# Mutations in a minibinder against a Wenyingzhuangia protein

The target was the DUF4296 domain-containing protein from Wenyingzhuangia.

Target sequence: MKPYFFSLFFLFIVACDSNTIPKKPDNLIPQDKMATILADSYLARTAKNSVNKNGDRSINYHSLIYTKYNVDSLSFHNSLKYYTSDIKQHEEVLKQVENQLQQKLSLVEKELAKEVEKKQKEAKELNKKKDSIQ

Starting binder sequence: PWDEEEFEEIWWMFFNALKKILERLMKKMVKKEEKKKKREKEEDEEEKKEKMKKLYQKLAELVIAEL

Folding the sequences together gives this model.
Amino acid sequence: MKPYFFSLFFLFIVACDSNTIPKKPDNLIPQDKMATILADSYLARTAKNSVNKNGDRSINYHSLIYTKYNVDSLSFHNSLKYYTSDIKQHEEVLKQVENQLQQKLSLVEKELAKEVEKKQKEAKELNKKKDSIQ
Amino acid sequence: PWDEEEFEEIWWMFFNALKKILERLMKKMVKKEEKKKKREKEEDEEEKKEKMKKLYQKLAELVIAEL
Repeated sequence: MKPYFFSLFFLFIVACDSNTIPKKPDNLIPQDKMATILADSYLARTAKNSVNKNGDRSINYHSLIYTKYNVDSLSFHNSLKYYTSDIKQHEEVLKQVENQLQQKLSLVEKELAKEVEKKQKEAKELNKKKDSIQ
Repeated sequence: PWDEEEFEEIWWMFFNALKKILERLMKKMVKKEEKKKKREKEEDEEEKKEKMKKLYQKLAELVIAEL
């Protein structure tokens, strides 16, 4: 048996490891959790004049989100970099973000519909009161 | 332990991708509502913009309220 078969196989492994597979960080945030953090971070960044559960208006939401999901900025940065560098995982994360954004959008649409119904009932009650005074 | 400039570029790439995703989802939702109400009345471009603005605000409120 000629040993150069093992040398050719070893060369393949070295080339693949050094050129195509990004190094996975030790503190990698799992895909589903990462997608949740990304969706929340994007939506929070668009918030103007919104208040959190403590009544505070904050434009710096990163620390609040990191605390909520029990991650730190280093793990988020390293994970963001990793998921950008692997195109398959990048696409998988974005698909999960899309699913979460769709779910939140559906929930918000239902909330908005309830708000419109409430305002219509309040306007009807006000008109009924106004008519009874006359 | 990280490069702030590299982080901002990568984050900006994700931000733009998420922006495009959400814009597509909202346009699809508004168009689906428009088809449902076709018999009653036709919405104009200003009503569509106002709906999308309210949806953005409600999405942001949903996330912020839980922080």

All structures and effects on binding were computed from a model's assessment of the interface, and none was measured.

## 1. F14M+M26Y

F14M+M26Y was predicted to weaken binding greatly. In the binder's first helix, Phe14 had nestled among target Leu38, Leu80, His90 and Leu94, and Met26 had rested on target Leu105. The mutant could not be placed reliably, so the damage could not be traced to either mutation.

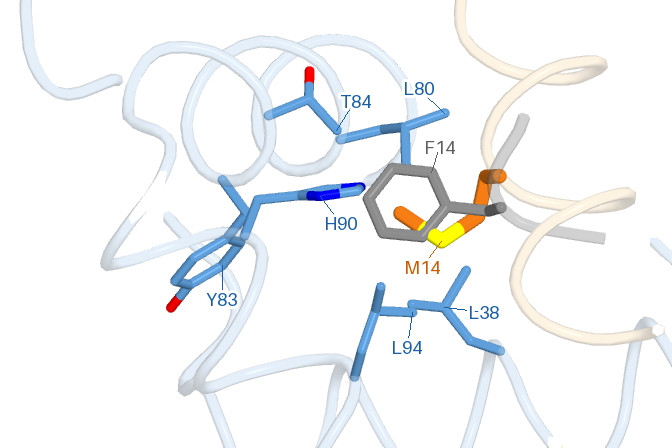
F14M beside target Leu38, Leu80, His90 and Leu94, with the old side chain gray, the new one orange and target residues blue. In every panel, a dashed line is a polar contact in that particular model; the text goes by what most predictions agree on, which may be fewer bonds.

## 2. M29I+L55W

In the M29I+L55W mutant, the binder's predicted hold on the target was essentially unchanged. Both positions kept contact with target Leu105. Trp55, in the second helix, also reached target Val108, Glu109 and Leu112, while Ile29 lost target Glu109. The wider coverage brought no net benefit, and the parent sequence was retained.

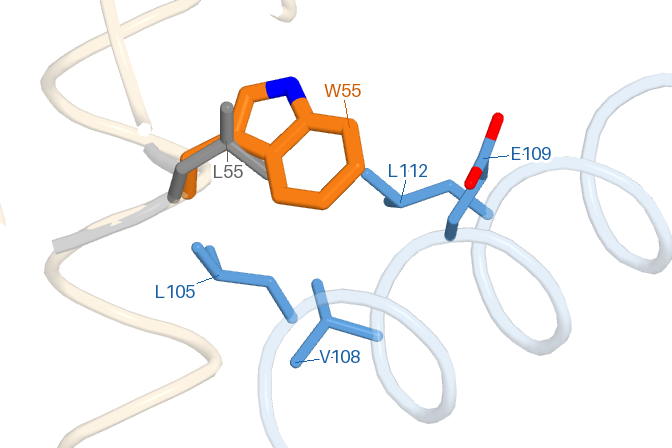
L55W beside target Leu105, Val108, Glu109 and Leu112.

## 3. W11E

With W11E, predicted binding stayed about level, and the mutation was set aside. Binder Trp11 had lain against target Leu38, Ser41, Phe76 and Leu80, whereas glutamate kept only Leu80. Despite its hydrophobic contacts, the large ring appeared dispensable.

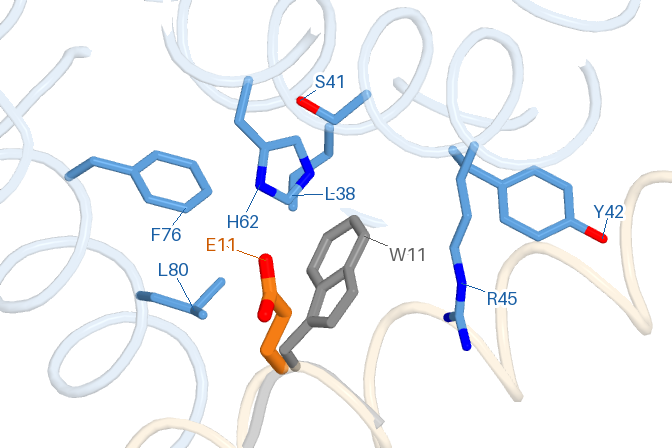
W11E among target Leu38, Ser41, Phe76 and Leu80.

## 4. K37F

K37F was predicted to strengthen binding and entered the parent sequence. Neither side chain at this first-helix position made lasting contact with the target. Elsewhere, binder Phe14 gained target Thr84 and binder Val63 gained target Lys104, but the contacts offered no direct explanation.

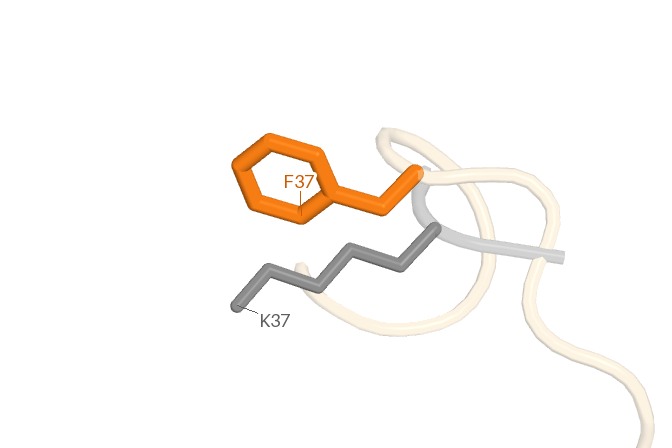
K37F, with no target residue near enough to be drawn.

## 5. E6T+E61D

In the E6T+E61D mutant, the modelled hold on the target was much the same, so the parent sequence stood. Binder position 6 gave up its salt bridge to target Lys81, while binder Asp61 turned a glancing contact with target Ser50 into a hydrogen bond. These changes may have cancelled, or each may have mattered little.

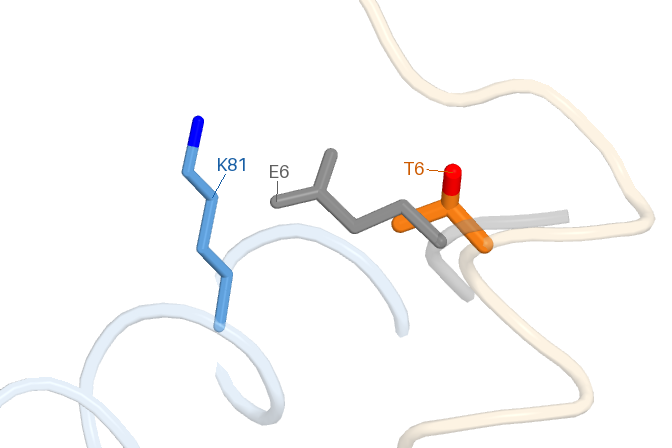
E6T beside target Lys81.

## 6. L25Y+M29Q

With L25Y+M29Q, predicted binding fell sharply, and no dependable bound arrangement emerged. Binder Leu25 had fitted against target Glu98, Leu101 and Gln102, and Met29 against target Leu105 and Glu109. Tyrosine's bulk or the pair's added polarity may have disrupted this stretch of the first helix.

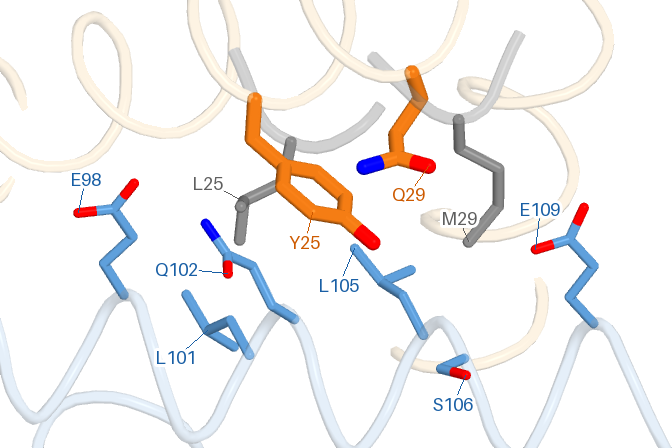
L25Y+M29Q along target Glu98, Leu101, Gln102, Leu105 and Glu109.

## 7. E6N+R24M

E6N+R24M was expected to weaken binding. It removed the salt bridges from binder Glu6 to target Lys81 and from binder Arg24 to target Glu98. Because losing the former had been tolerated in E6T+E61D, the Arg24 bridge, or the combined loss, seemed the likelier cause.

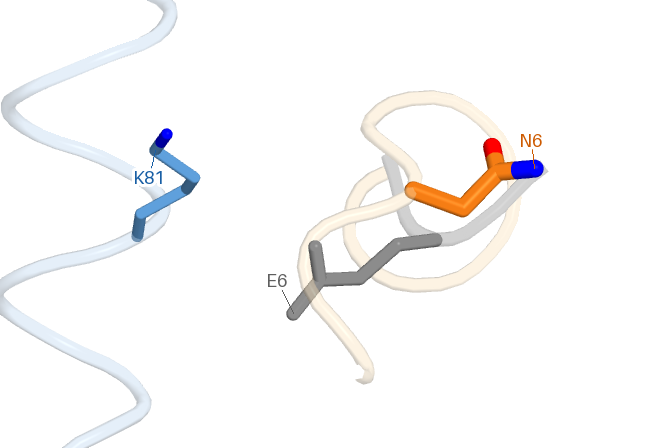
E6N beside target Lys81.

## 8. W2F+W11E

In the W2F+W11E mutant, the predicted hold on the target was stronger, and both mutations were carried forward. In the binder's opening loop, Trp2 had touched target His77 and Lys81, whereas Phe2 lay against target Ser73, Leu74 and His77. Binder Glu11 traded tryptophan's broad packing for a hydrogen bond to target His62. W11E alone had been neutral in an earlier parent sequence, suggesting that the gain came from Phe2 or the combination.

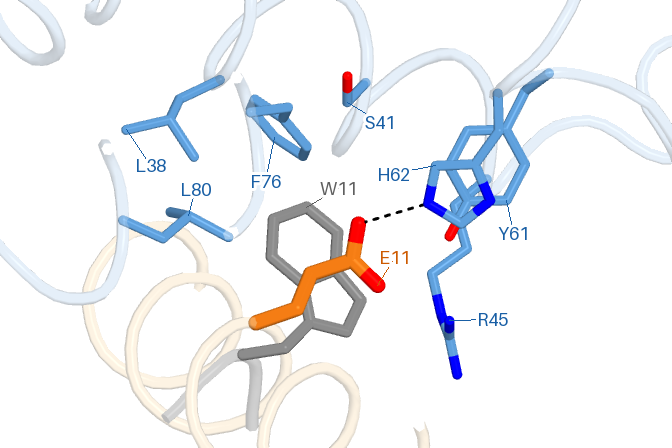
W11E among target Leu38, Ser41, His62, Phe76 and Leu80.

## 9. F14W+M29A

With F14W+M29A, computed binding hardly moved, and the parent sequence was kept. Binder Trp14 preserved phenylalanine's contacts, reached target Val93 and hydrogen-bonded to target Thr84. The short Ala29, however, only grazed target Leu105 and Glu109, so a loss there may have masked a gain at position 14.

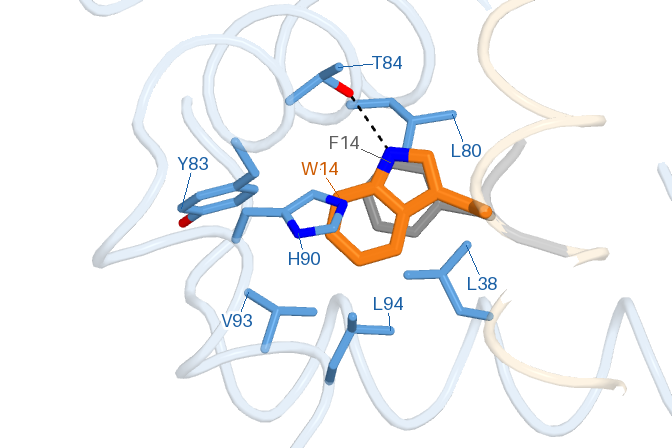
F14W among target Leu38, Leu80, Thr84, His90 and Val93.

## 10. F14K+I21E

F14K+I21E was predicted to weaken binding severely, leaving no trustworthy model of the complex. Binder Phe14 had occupied a largely hydrophobic pocket, and Ile21 had leaned on target Leu94 and Glu98. Burying lysine's charge and placing glutamate near the acidic Glu98 were both plausible penalties.

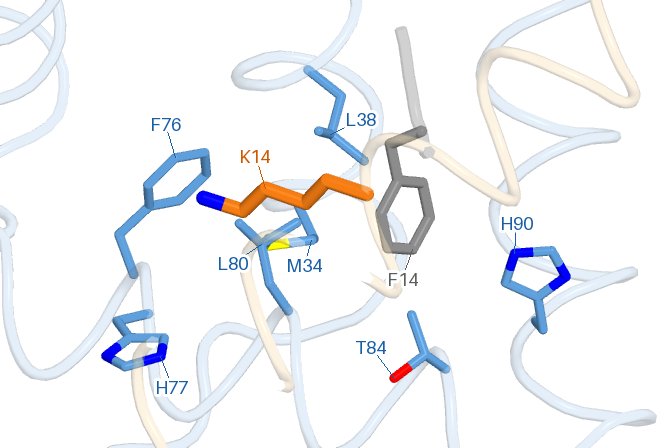
F14K laid onto the parent sequence's pose, near target Leu38, Leu80, Thr84 and His90.

## 11. F14N+L59F

In the F14N+L59F mutant, the modelled hold on the target was far weaker. Binder Asn14 hydrogen-bonded to target Thr84 and His90 but lost target Leu38, Tyr83 and Leu94. In the second helix, Phe59 kept leucine's contacts and added target Leu101. Polar bonds probably could not replace a pocket-filling ring, although crowding by Phe59 was not excluded.

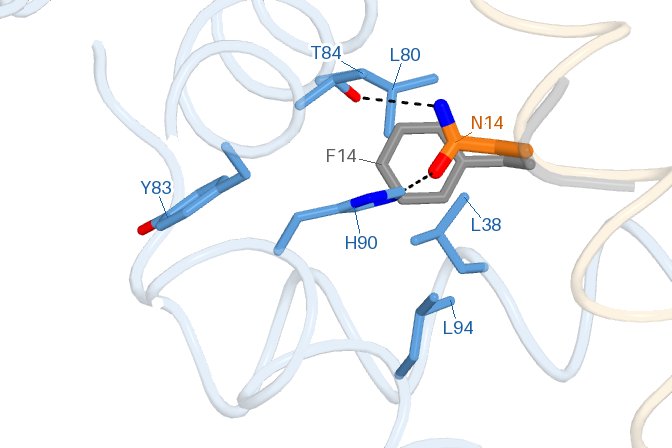
F14N among target Leu38, Tyr83, Thr84, His90 and Leu94.

## 12. F14W+K19H

With F14W+K19H, predicted binding went up, and the mutant became the parent sequence. Binder Trp14 again added target Val93 and a hydrogen bond to target Thr84, combining hydrophobic bulk with a polar ring nitrogen. Binder His19 lay against target Tyr42, as lysine had, but also hydrogen-bonded to it. Neither mutation was tested alone, so their shares remained unresolved.

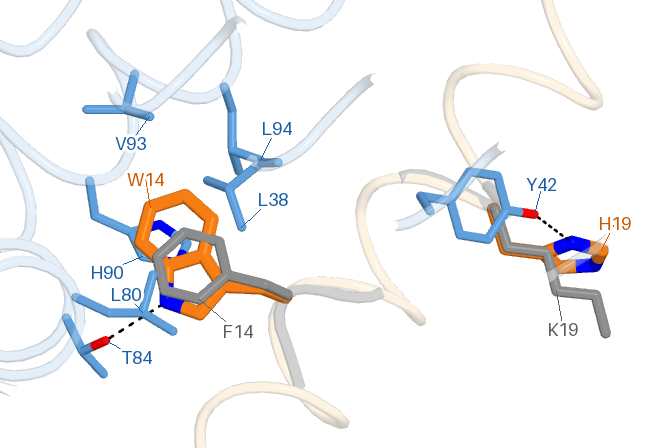
F14W+K19H with target Leu38, Tyr42, Thr84 and Val93.

## 13. L55M+I64A

L55M+I64A was computed to weaken binding. In the second helix, Met55 settled onto target Leu105, which leucine had only brushed, while Ala64 touched target Ser50 instead of Tyr61. Losing isoleucine's packing against that aromatic ring may have been costly, as may a new approach of binder Glu66 to the like-charged target Asp40.

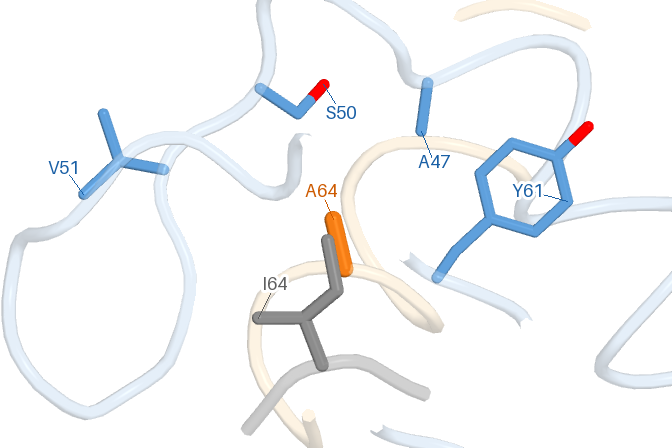
I64A near target Ala47, Ser50, Val51 and Tyr61.

## 14. F7W+L22E

In the F7W+L22E mutant, the predicted hold on the target was much weaker. Binder Trp7 kept target Phe76 and His77 and added Leu80. Binder Glu22 hydrogen-bonded to target Tyr42 but lost leucine's contact with target Leu101. A charge on the helix's hydrophobic face was a likely liability, though the larger ring at position 7 could have contributed.

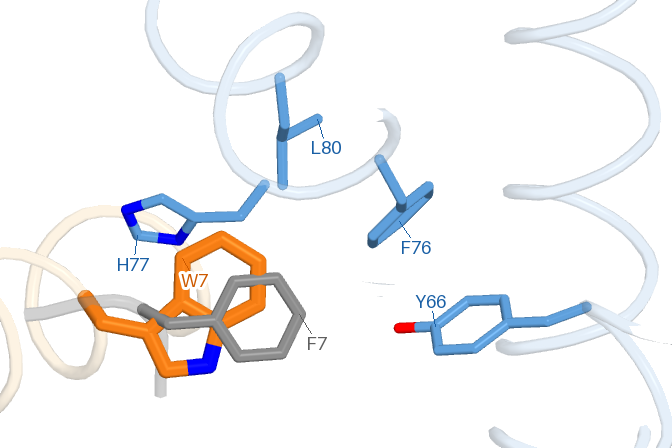
F7W beside target Tyr66, Phe76, His77 and Leu80.

## 15. L25F

L25F was predicted to weaken binding. Binder Phe25 still touched target Glu98 and Gln102 but no longer Leu101, and binder Ile21 and Leu22 lost target Leu94 and Tyr42, respectively. A rigid ring apparently fitted less well than branched leucine, consistent with the result for L25Y+M29Q.

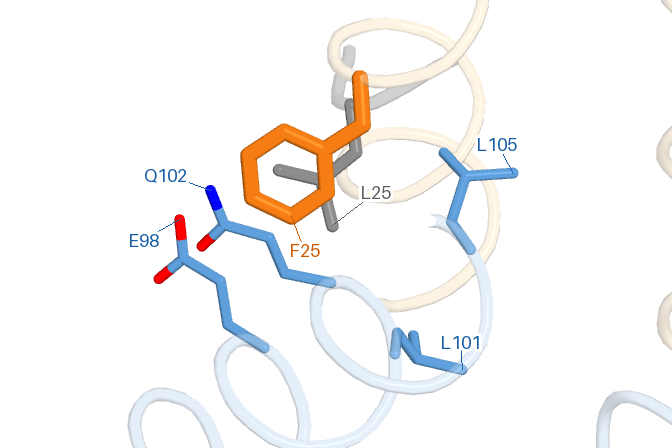
L25F beside target Glu98, Leu101, Gln102 and Leu105.

## 16. Y56I+L67M

In the Y56I+L67M mutant, the computed hold on the target was weaker. Binder Tyr56 had only skimmed target Tyr42 and Thr46, and isoleucine skimmed Thr46 alone. At the binder's C-terminus, Met67 kept target Leu64 and Ile65 but lost Tyr61. This loss echoed L55M+I64A, although neither mutant isolated its effect.

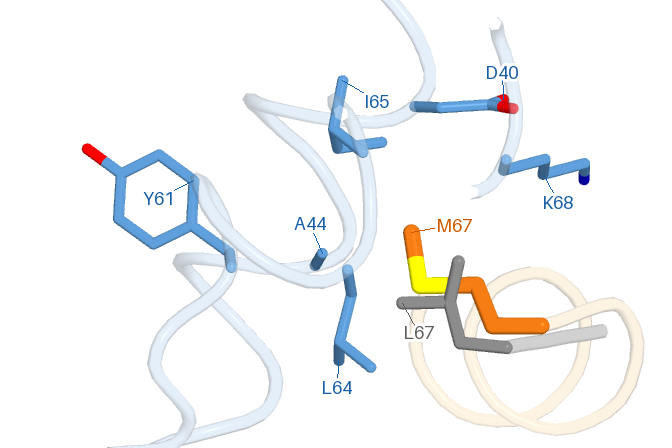
L67M near target Tyr61, Leu64, Ile65 and Lys68.

## Best design and target preferences

The best design carried W2F+W11E+F14W+K19H+K37F. Its interface was modelled with confidence, and its predicted binding was far stronger than that of the starting binder.

Final binder sequence: PFDEEEFEEIEWMWFNALHKILERLMKKMVKKEEKKFKREKEEDEEEKKEKMKKLYQKLAELVIAEL

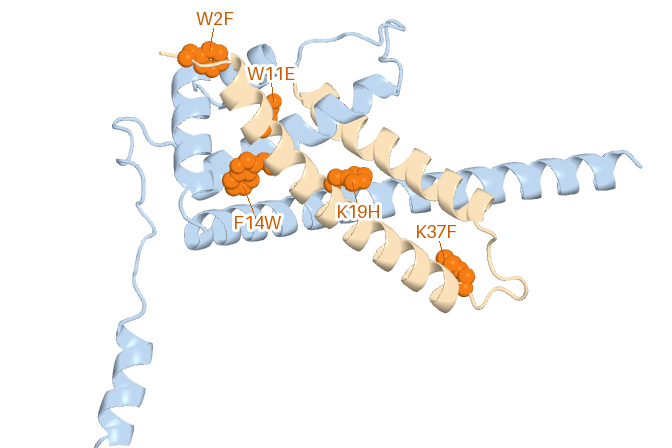
The final complex, with the target pale blue, the binder pale orange and side chains that differ from the start as orange spheres.

The predictions favored a first helix with a continuous hydrophobic face, anchored by a large aromatic residue at binder position 14 in the pocket of target Leu38, Leu80, Tyr83, His90 and Leu94. Tryptophan there and histidine at position 19 were favored together, adding hydrogen bonds to target Thr84 and Tyr42 while keeping their own packing. Further along, aliphatic side chains at binder positions 21, 22 and 25 appeared to suit target Leu94 and Leu101, with binder Arg24 pairing with target Glu98. Toward the C-terminus, the best design kept Leu59 against target Leu43 and Leu105, and Ile64 and Leu67 against target Tyr61.

Binder position 11 needed no aromatic ring, and glutamate there was favored alongside phenylalanine at position 2. Phenylalanine at position 37 helped for no evident structural reason. Although most of the evidence came from paired mutations, the predictions argued against non-aromatic residues at binder position 14, acidic residues at 21 or 22, aromatic rings at 25, removing the Glu6 and Arg24 salt bridges together, and giving up packing against target Tyr61.